# Single mutations in a nanobody designed against a DUF192 domain-containing protein

The target was a DUF192 domain-containing protein from Candidatus Altarchaeota.

Target sequence: MTNKTQDFAISENAKLADSFFGRFRGLMLSAPKDIVLVSPKETIAHSSIHMLFMRFPIDVIWLSSEMVVVDIQRKLKPNTMKISKPQKAAKYVVEIGHGDAGKTKIGDTLGFI

Starting nanobody, numbered sequentially along the chain: QVQLQESGGGLVQPGGSLRLSCAASGFTGNDGHLSWVRQAPGEGREWVSSIKLSDGGILYADSVKGRFTIARDNVKNTLYLLMDSLKSDDTAVYYCAKINFRYYFGPMTVYWGQGTQVTVSS

This is the structural model for those sequences.
């Protein structure tokens, strides 16, 4: 996953998850890693996530279908009971457990490696 | 209507033990998780342990593995948390909760009990 607007790599290892298992599981019960999930629908509600059964903190980047950053939340704690919602509808959710989102900001355009 | 009633909280010294109980009723079907969730002073609510109702699968937060044991008596509809080797940072209000979700994405519904105070202090 690269930040095309600011010209740096956010993660070299973030891969697009199988959308079937990604929708059920995300990074629940996993060791620390980076992943890209596809929301069921591009809405705030369907791109919202929970931190149940997580084992490590993550940075979360919400992307529109155009790969534009619509929201970022950093260092989400595992097992908190709060639903994390993006400010705008998102199609992709980048979860970073091995590192951080760096200087990425709302309005940046990202890309796959 | 889901009803959850906790009991068994109290004051205990570090290294001590407590058993929490939750009378849990009003469920339809086998969806969701019967759970313990805690809230330390000045903190948000933190998940501790669950039993998945559909298959009896048990999960623990890493912070309590090896010290806490969750159990359910299906006949009495009672959820237990046996807490051993208690530490000062286990001090919290402990809630019985029924947590319903299907996916990592989307809605999560939580039914809460009233909570029971656990204080670990010398």

All structures and effects described here were predicted computationally, not measured, and real binding may differ.

## Candidate 1: Phe101Leu

Phe101, in the binder's CDR3 loop, lay against target Met28, His50, Leu52 and Phe53 and was changed to leucine. Owing to this mutation, the predicted complex weakened, and the starting design remained the current lead. Leucine kept all of these partners except Met28, which binder Tyr104 picked up, while binder Tyr103 lost contact with target Arg23. A flat ring may fit this largely hydrophobic patch better than a smaller, branched side chain.

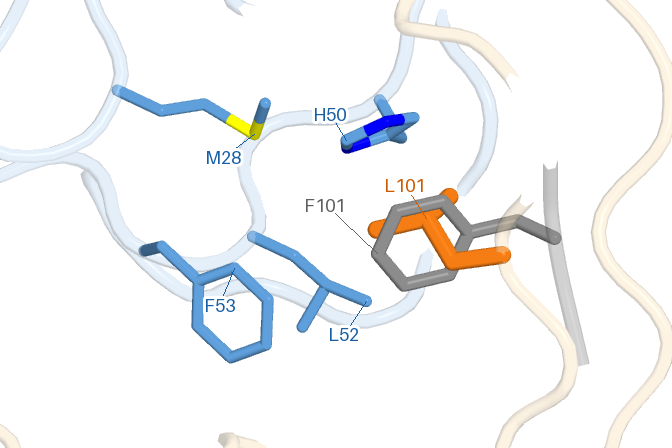
Phe101Leu with target Met28, His50, Leu52 and Phe53, showing the old side chain in gray, the new one in orange and target residues in blue. In every panel, a dashed line is a polar contact in that particular model; the text goes by what most predictions agree on, which may be fewer bonds.

## Candidate 2: Tyr104Gly

Glycine replaced CDR3 Tyr104, which made backbone hydrogen bonds with target Arg23 and Phe24, contacted Arg25, Gly26, Leu37, Ile49, His50 and Glu95, and hydrogen-bonded to Glu95. When this candidate was examined, the prediction was greatly reduced binding. No reliable bound arrangement emerged. Removing the side chain probably cost both packing and polar interactions while making the loop more flexible.

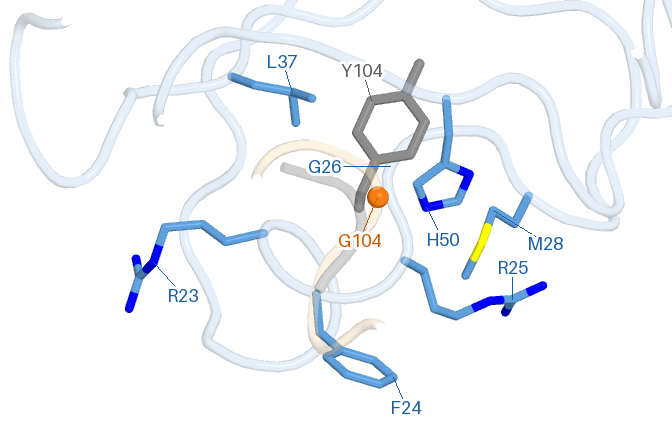
Tyr104Gly with target Arg23, Phe24, Arg25, Gly26, Met28, Leu37 and His50.

## Candidate 3: Phe105Lys

CDR3 Phe105, surrounded by target Arg23, Leu37, Val38, Ser39, Pro40, His46, Ser47, Ile49 and Val93, was mutated to lysine. Applied to this binder, Phe105Lys was predicted to be highly detrimental to binding. The nanobody could not be placed with confidence. Much of this pocket is aliphatic, so burying a charged amine there would likely be costly.

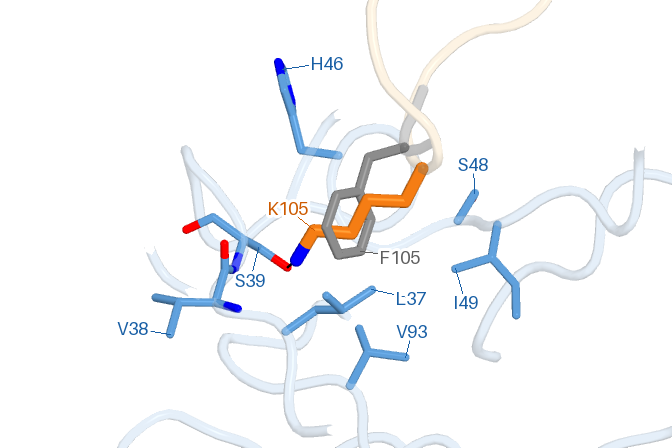
Phe105Lys with target Leu37, Val38, Ser39, His46, Ser48, Ile49 and Val93.

## Candidate 4: His33Phe

His33 in CDR1, whose only partner was target Phe53, became phenylalanine. Modelling His33Phe suggested poorer binding to the target. The new ring rested on Phe53 as the old one had, so the contacts did not explain the decline.

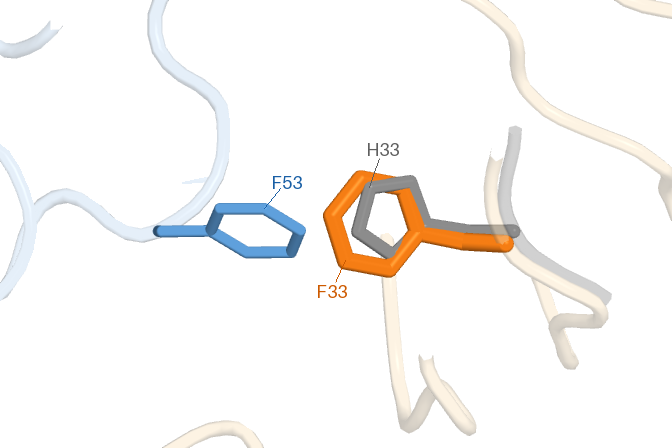
His33Phe beside target Phe53.

## Candidate 5: Tyr104Met

Methionine was substituted for binder Tyr104, whose ring lay among target Arg25, Gly26, Leu37, Ile49 and His50 and which hydrogen-bonded to Glu95. With Tyr104Met, the binder was expected to hold the target more loosely. Methionine made backbone hydrogen bonds with target Phe24 and His50, but its packing was limited to Ile49 and Glu95, and the hydrogen bond to Glu95 was gone. A flexible, nonpolar chain apparently replaced only part of what a polar ring supplied.

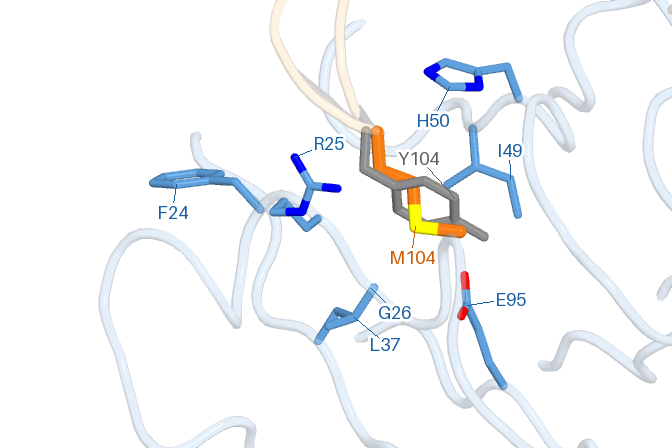
Tyr104Met with target Phe24, Arg25, Gly26, Leu37, Ile49, His50 and Glu95.

## Candidate 6: Tyr104His

The same binder tyrosine, with its broad packing and its hydrogen bond to target Glu95, was changed to histidine. Owing to Tyr104His, the modelled complex strengthened, and this candidate became the current lead.

His104 contacted target Arg25, Gly26, Ile49 and Glu95 and preserved the Glu95 hydrogen bond. Its backbone paired with target Phe24 and His50, and it made a further hydrogen bond to the His50 backbone. Packing against Leu37 and His50 was lost, and neither His104 nor binder Tyr103 engaged target Arg23 in this model. The compact imidazole, with two nitrogens available for hydrogen bonding, may have matched the polar groups here better than tyrosine did.

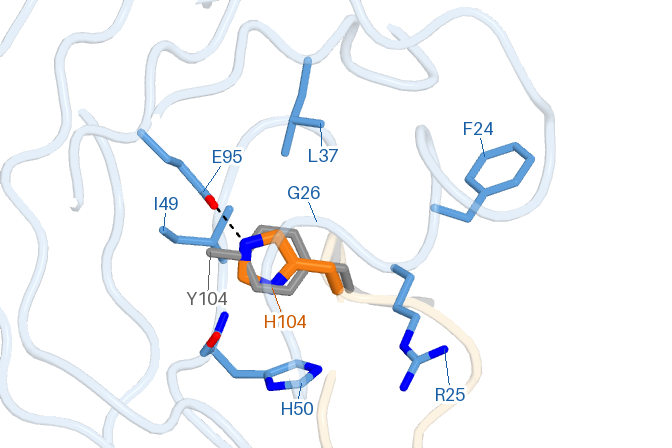
Tyr104His with target Phe24, Arg25, Gly26, Leu37, Ile49, His50 and Glu95.

## Candidate 7: Gly106Met

CDR3 Gly106, which met the target only through a backbone hydrogen bond with Ser48, was replaced by methionine. On examination, the prediction was enhanced binding, and the current lead thereafter carried Tyr104His+Gly106Met. Met106 retained the backbone bond and added side-chain contacts with target Ser48 and Ile83, while binder Met108 gave up target Met81 and Ile83. The new side chain plausibly covered surface that glycine could not, and it may also have restrained the loop.

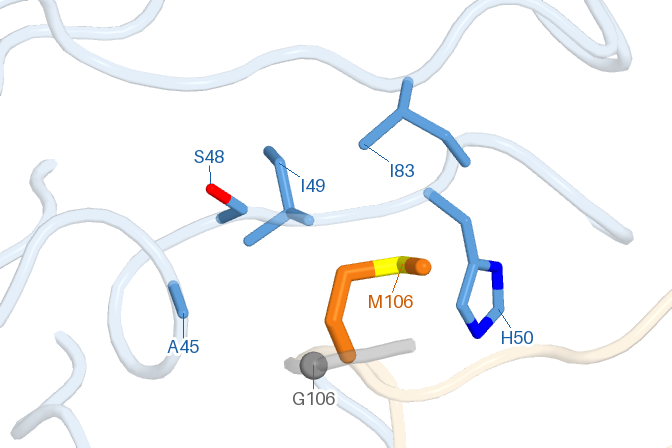
Gly106Met with target Ala45, Ser48, Ile49, His50 and Ile83.

## Candidate 8: Phe105Asp

Aspartate replaced binder Phe105, which in the current lead sat among target Arg23, Leu37, Val38, Ser39, Pro40, Ser47, Ile49 and Val93. In this binder, Phe105Asp was predicted to be severely detrimental to binding. The model gave no trustworthy complex. Since both charges had now fared badly, the pocket seemed to require nonpolar bulk, despite the nearby target Arg23.

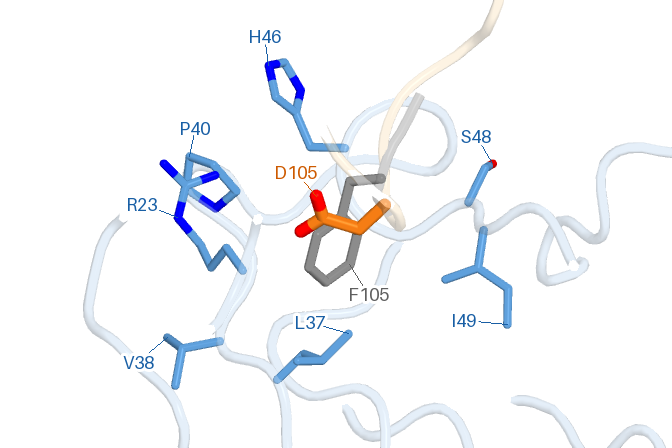
Phe105Asp with target Arg23, Leu37, Val38, Pro40, His46, Ser48 and Ile49.

## Candidate 9: Ile99Thr

Ile99, near the start of CDR3, touched target Leu52 and Met81 and was mutated to threonine. Computational assessment of Ile99Thr suggested much poorer binding. The binding geometry was too uncertain for contacts to be assigned. Threonine keeps the branching of isoleucine but is shorter and carries a hydroxyl, which probably suited these two hydrophobic partners poorly.

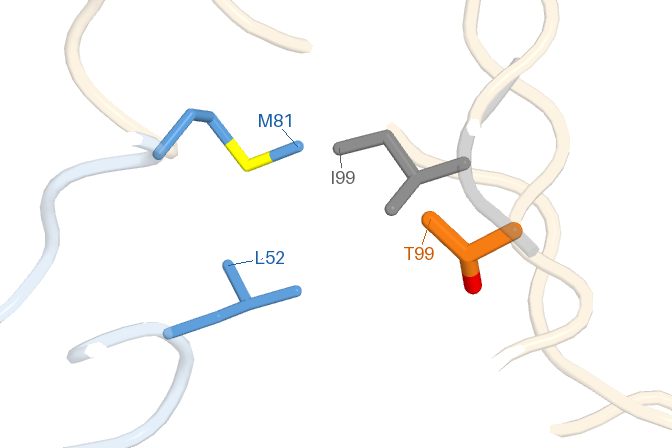
Ile99Thr with target Leu52 and Met81.

## Candidate 10: His104Ser

Binder His104 was changed to serine. In the current lead, it paired with the backbone of target Arg23, Phe24 and His50, lay against Arg25, Gly26 and Ile49, and hydrogen-bonded to Glu95. With His104Ser, the nanobody was expected to bind far more loosely. No dependable placement was obtained. A small hydroxyl side chain presumably lacked the reach and packing surface of the ring, suggesting that polarity alone was insufficient.

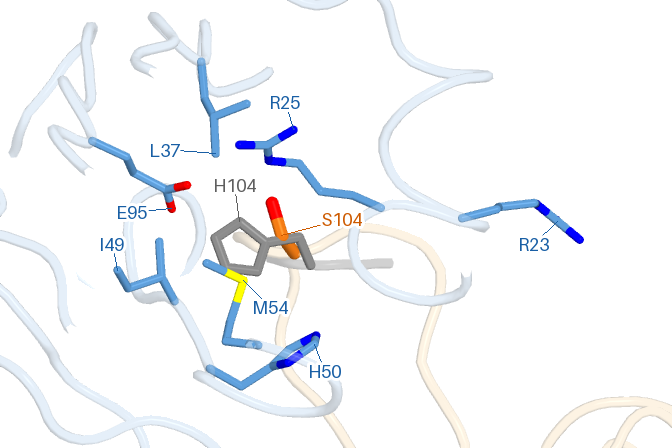
His104Ser with target Arg23, Arg25, Leu37, Ile49, His50, Met54 and Glu95.

## Candidate 11: Phe101Tyr

Binder Phe101, now in contact with target His50, Leu52 and Phe53, became tyrosine. Owing to the added hydroxyl, the predicted complex weakened greatly. Tyr101 kept Leu52 and Phe53 but exchanged His50 for target Met28, and binder His104 lost its backbone hydrogen bond with target Phe24. Accommodating the longer, more polar side chain may have displaced the ring and disturbed the neighbouring part of CDR3.

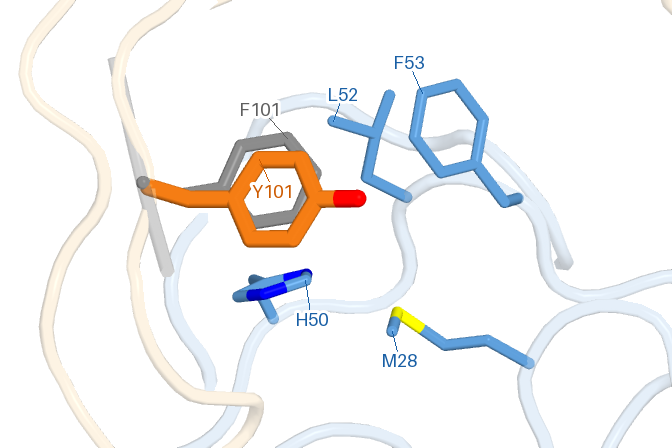
Phe101Tyr with target Met28, His50, Leu52 and Phe53.

## Candidate 12: His33Tyr

Tyrosine was introduced in place of binder His33, which rested on target Phe53. The prediction for this candidate was essentially no effect on binding, and the current lead was retained. Tyr33 made the same single contact, consistent with either ring serving about equally well in this background.

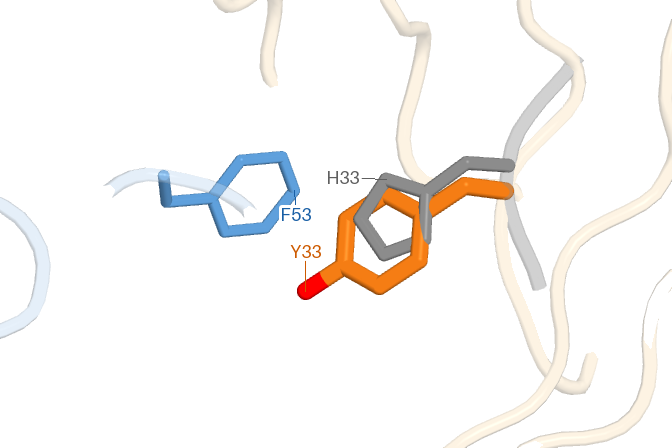
His33Tyr beside target Phe53.

## Candidate 13: Phe101Trp

Tryptophan replaced binder Phe101 on the patch formed by target His50, Leu52 and Phe53. Applied to the current lead, Phe101Trp was predicted to be strongly detrimental to binding. The indole contacted target Phe24, Met28 and His50 and hydrogen-bonded to His50, but it left Leu52 and Phe53. Binder Leu59 also lost target Leu29. The larger ring probably did not fit the original site, and the new hydrogen bond apparently did not compensate.

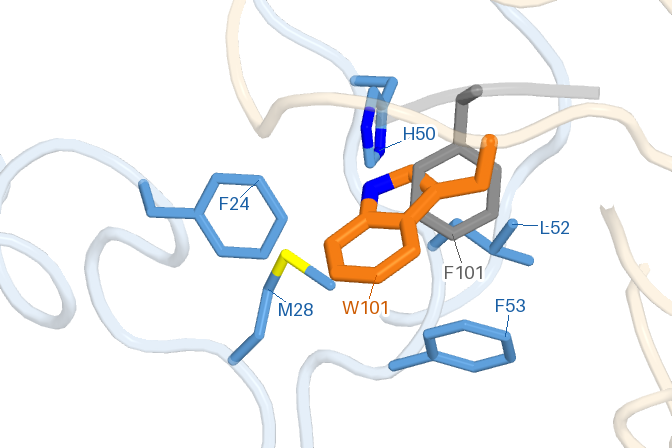
Phe101Trp with target Phe24, Met28, His50, Leu52 and Phe53.

## Candidate 14: His104Tyr

Binder His104, hydrogen-bonded to target Glu95 and to the backbone of Arg23, Phe24 and His50, was returned to tyrosine with Met106 still present. Modelling the reversion suggested far poorer binding to the target.

Tyrosine packed more widely, adding target Met28, Leu37 and His50, and kept the Glu95 hydrogen bond, but its backbone paired only with Phe24. Binder Tyr103 lost its hydrogen bond to target His50, and binder Met106 lost both its backbone bond and its packing with target Ser48. Histidine therefore seemed to help the surrounding loop stay aligned with the target, which may have mattered more than touching additional residues.

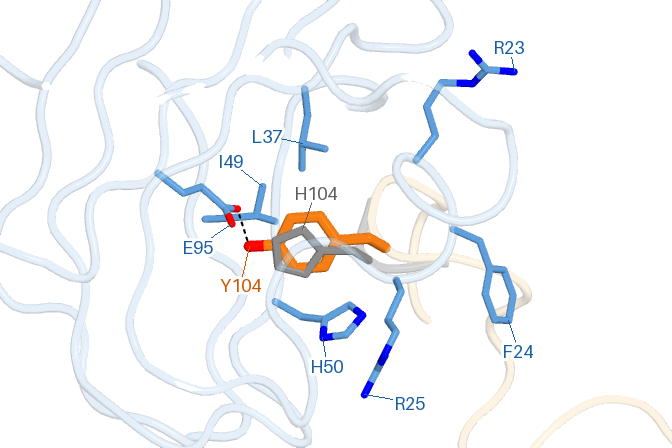
His104Tyr with target Arg23, Phe24, Arg25, Leu37, Ile49, His50 and Glu95.

## Candidate 15: Met108Phe

CDR3 Met108, which lay against target His50 and Leu52, was mutated to phenylalanine. With Met108Phe, the binder was predicted to hold the target much more loosely. The ring kept both partners and added target Met81 and Ile83, so the contacts alone did not account for the result. One possibility was that a rigid ring crowded the region near Ile83 already occupied by binder Met106.

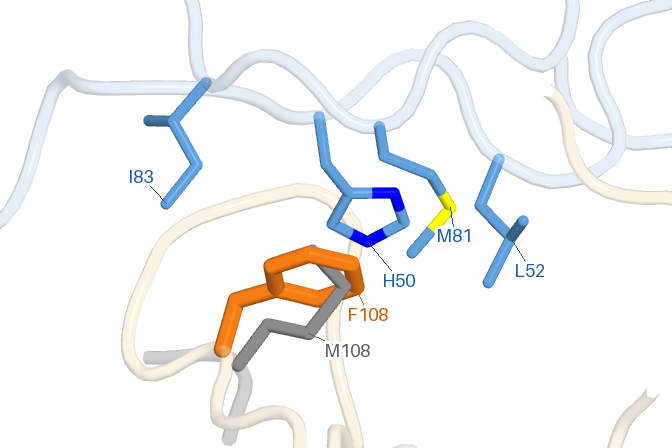
Met108Phe with target His50, Leu52, Met81 and Ile83.

## Candidate 16: Phe105Pro

Proline replaced binder Phe105 in the pocket that included target Leu37, Val38, Ile49 and Val93. Owing to Phe105Pro, the computed complex weakened sharply. Its geometry could not be established reliably. Although nonpolar, proline probably filled too little of the pocket, and its constrained backbone may have distorted the loop.

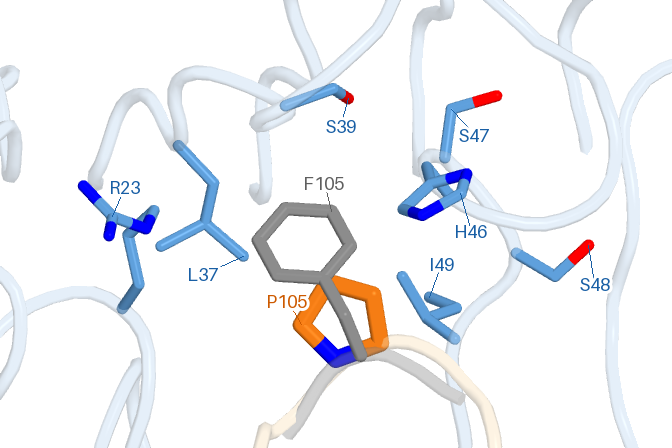
Phe105Pro with target Arg23, Leu37, Ser39, His46, Ser47, Ser48 and Ile49.

## Candidate 17: Ser50Asn

Ser50 in the binder's CDR2, which only grazed target Phe53, was changed to asparagine. When this mutation was examined, the prediction was reduced binding. Asn50 made fuller contact with Phe53, but binder His33 lost its own contact with that ring. Trading an aromatic neighbour for a polar amide may have been unfavourable beside a hydrophobic side chain.

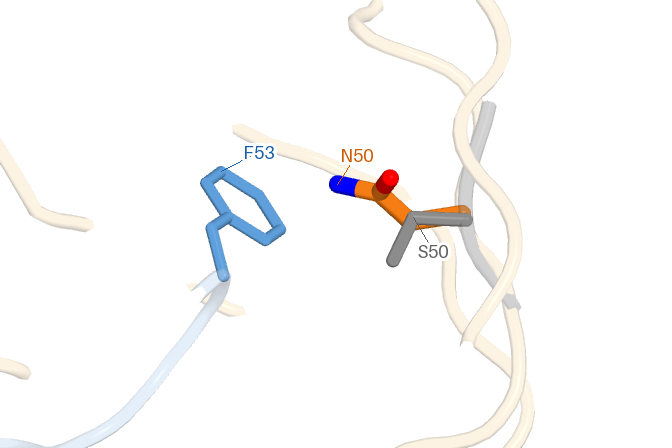
Ser50Asn beside target Phe53.

## Candidate 18: Tyr103Arg

Arginine replaced CDR3 Tyr103, which touched target Phe24 and hydrogen-bonded through its backbone to target His50. Applied to this binder, Tyr103Arg was predicted to be roughly neutral for binding, and it was not carried forward. Arg103 preserved both interactions and reached target Pro40, while binder His104 lost target Gly26. The position may have been tolerant because a long side chain could still meet Phe24 and the backbone bond did not require a ring.

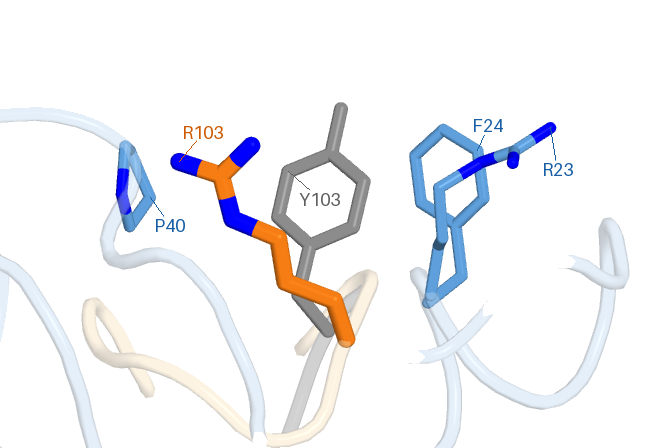
Tyr103Arg with target Arg23, Phe24 and Pro40.

## Candidate 19: His33Phe

Binder His33, still against target Phe53, was again changed to phenylalanine, this time alongside Tyr104His+Gly106Met. Modelling suggested essentially unchanged binding, so the current lead kept histidine. Phe33 maintained the Phe53 contact. The same mutation had been unfavourable in the starting design, a difference that the contacts did not explain.

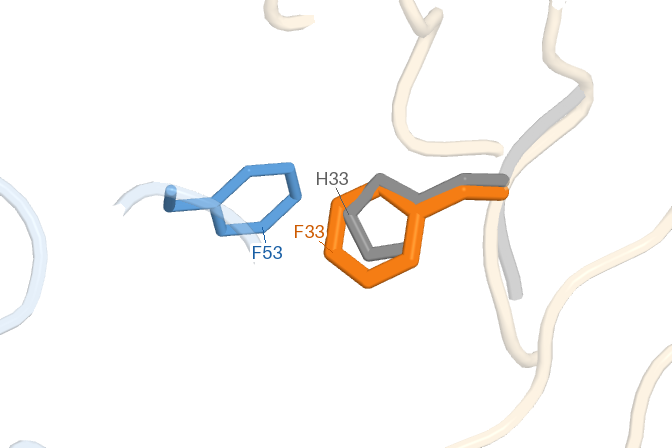
His33Phe next to target Phe53.

## Overall best design: Tyr104His+Gly106Met

The best design carried Tyr104His+Gly106Met. It was predicted to bind far better than the starting nanobody, and its interface was modelled with confidence.

Final sequence: QVQLQESGGGLVQPGGSLRLSCAASGFTGNDGHLSWVRQAPGEGREWVSSIKLSDGGILYADSVKGRFTIARDNVKNTLYLLMDSLKSDDTAVYYCAKINFRYHFMPMTVYWGQGTQVTVSS

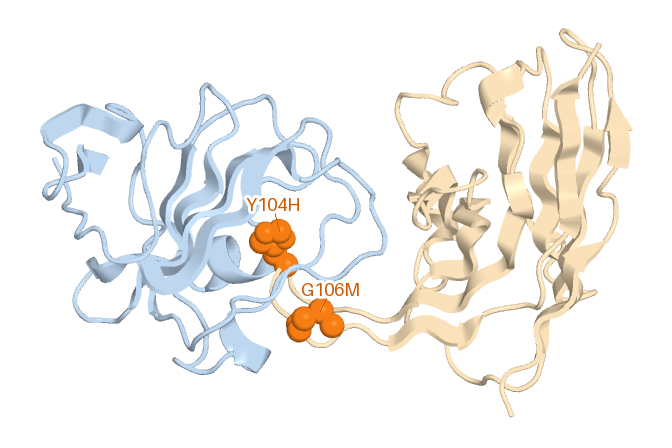
The whole final complex, with the target in pale blue, the binder in pale orange and the side chains of Tyr104His+Gly106Met as orange spheres.

## What the predictions favoured against this target

CDR3 carried most of the modelled interface. At binder position 104, the predictions favoured histidine, a compact polar ring that engaged target Glu95 and the His50 backbone. Tyrosine and methionine were inferior, and glycine and serine were very poorly tolerated. Position 105 called for phenylalanine in the pocket around target Leu37, Val38, Ile49 and Val93, where either charge or proline was highly unfavourable. Phenylalanine was also preferred at position 101, against target His50, Leu52 and Phe53, with leucine costing less than the larger tyrosine or tryptophan.

Around these anchors, the predictions favoured nonpolar, nonaromatic side chains near target Leu52, Met81 and Ile83: isoleucine over threonine at binder position 99, methionine over glycine at 106, and methionine over phenylalanine at 108. In the improved binder, position 33 accepted phenylalanine or tyrosine and position 103 accepted arginine, all without clear gain, whereas position 50 was better as serine than as asparagine.

Other modelled contacts were never varied, so their preferences remained unknown. Binder Val37, Arg45 and Trp112 surrounded target Met81, and binder Trp47 met target Leu52, Phe53 and Asn79. Binder Leu59 touched target Leu29 and Phe53, and binder Asp62 formed a salt bridge with target Arg55.

Overall, the predictions favoured closely fitting side chains that preserved the backbone hydrogen bonds of CDR3. They disfavoured charge or added polarity at hydrophobic sites, the removal of anchoring rings, and larger rings at binder positions 101, 104 and 108, even when those rings reached more of the target.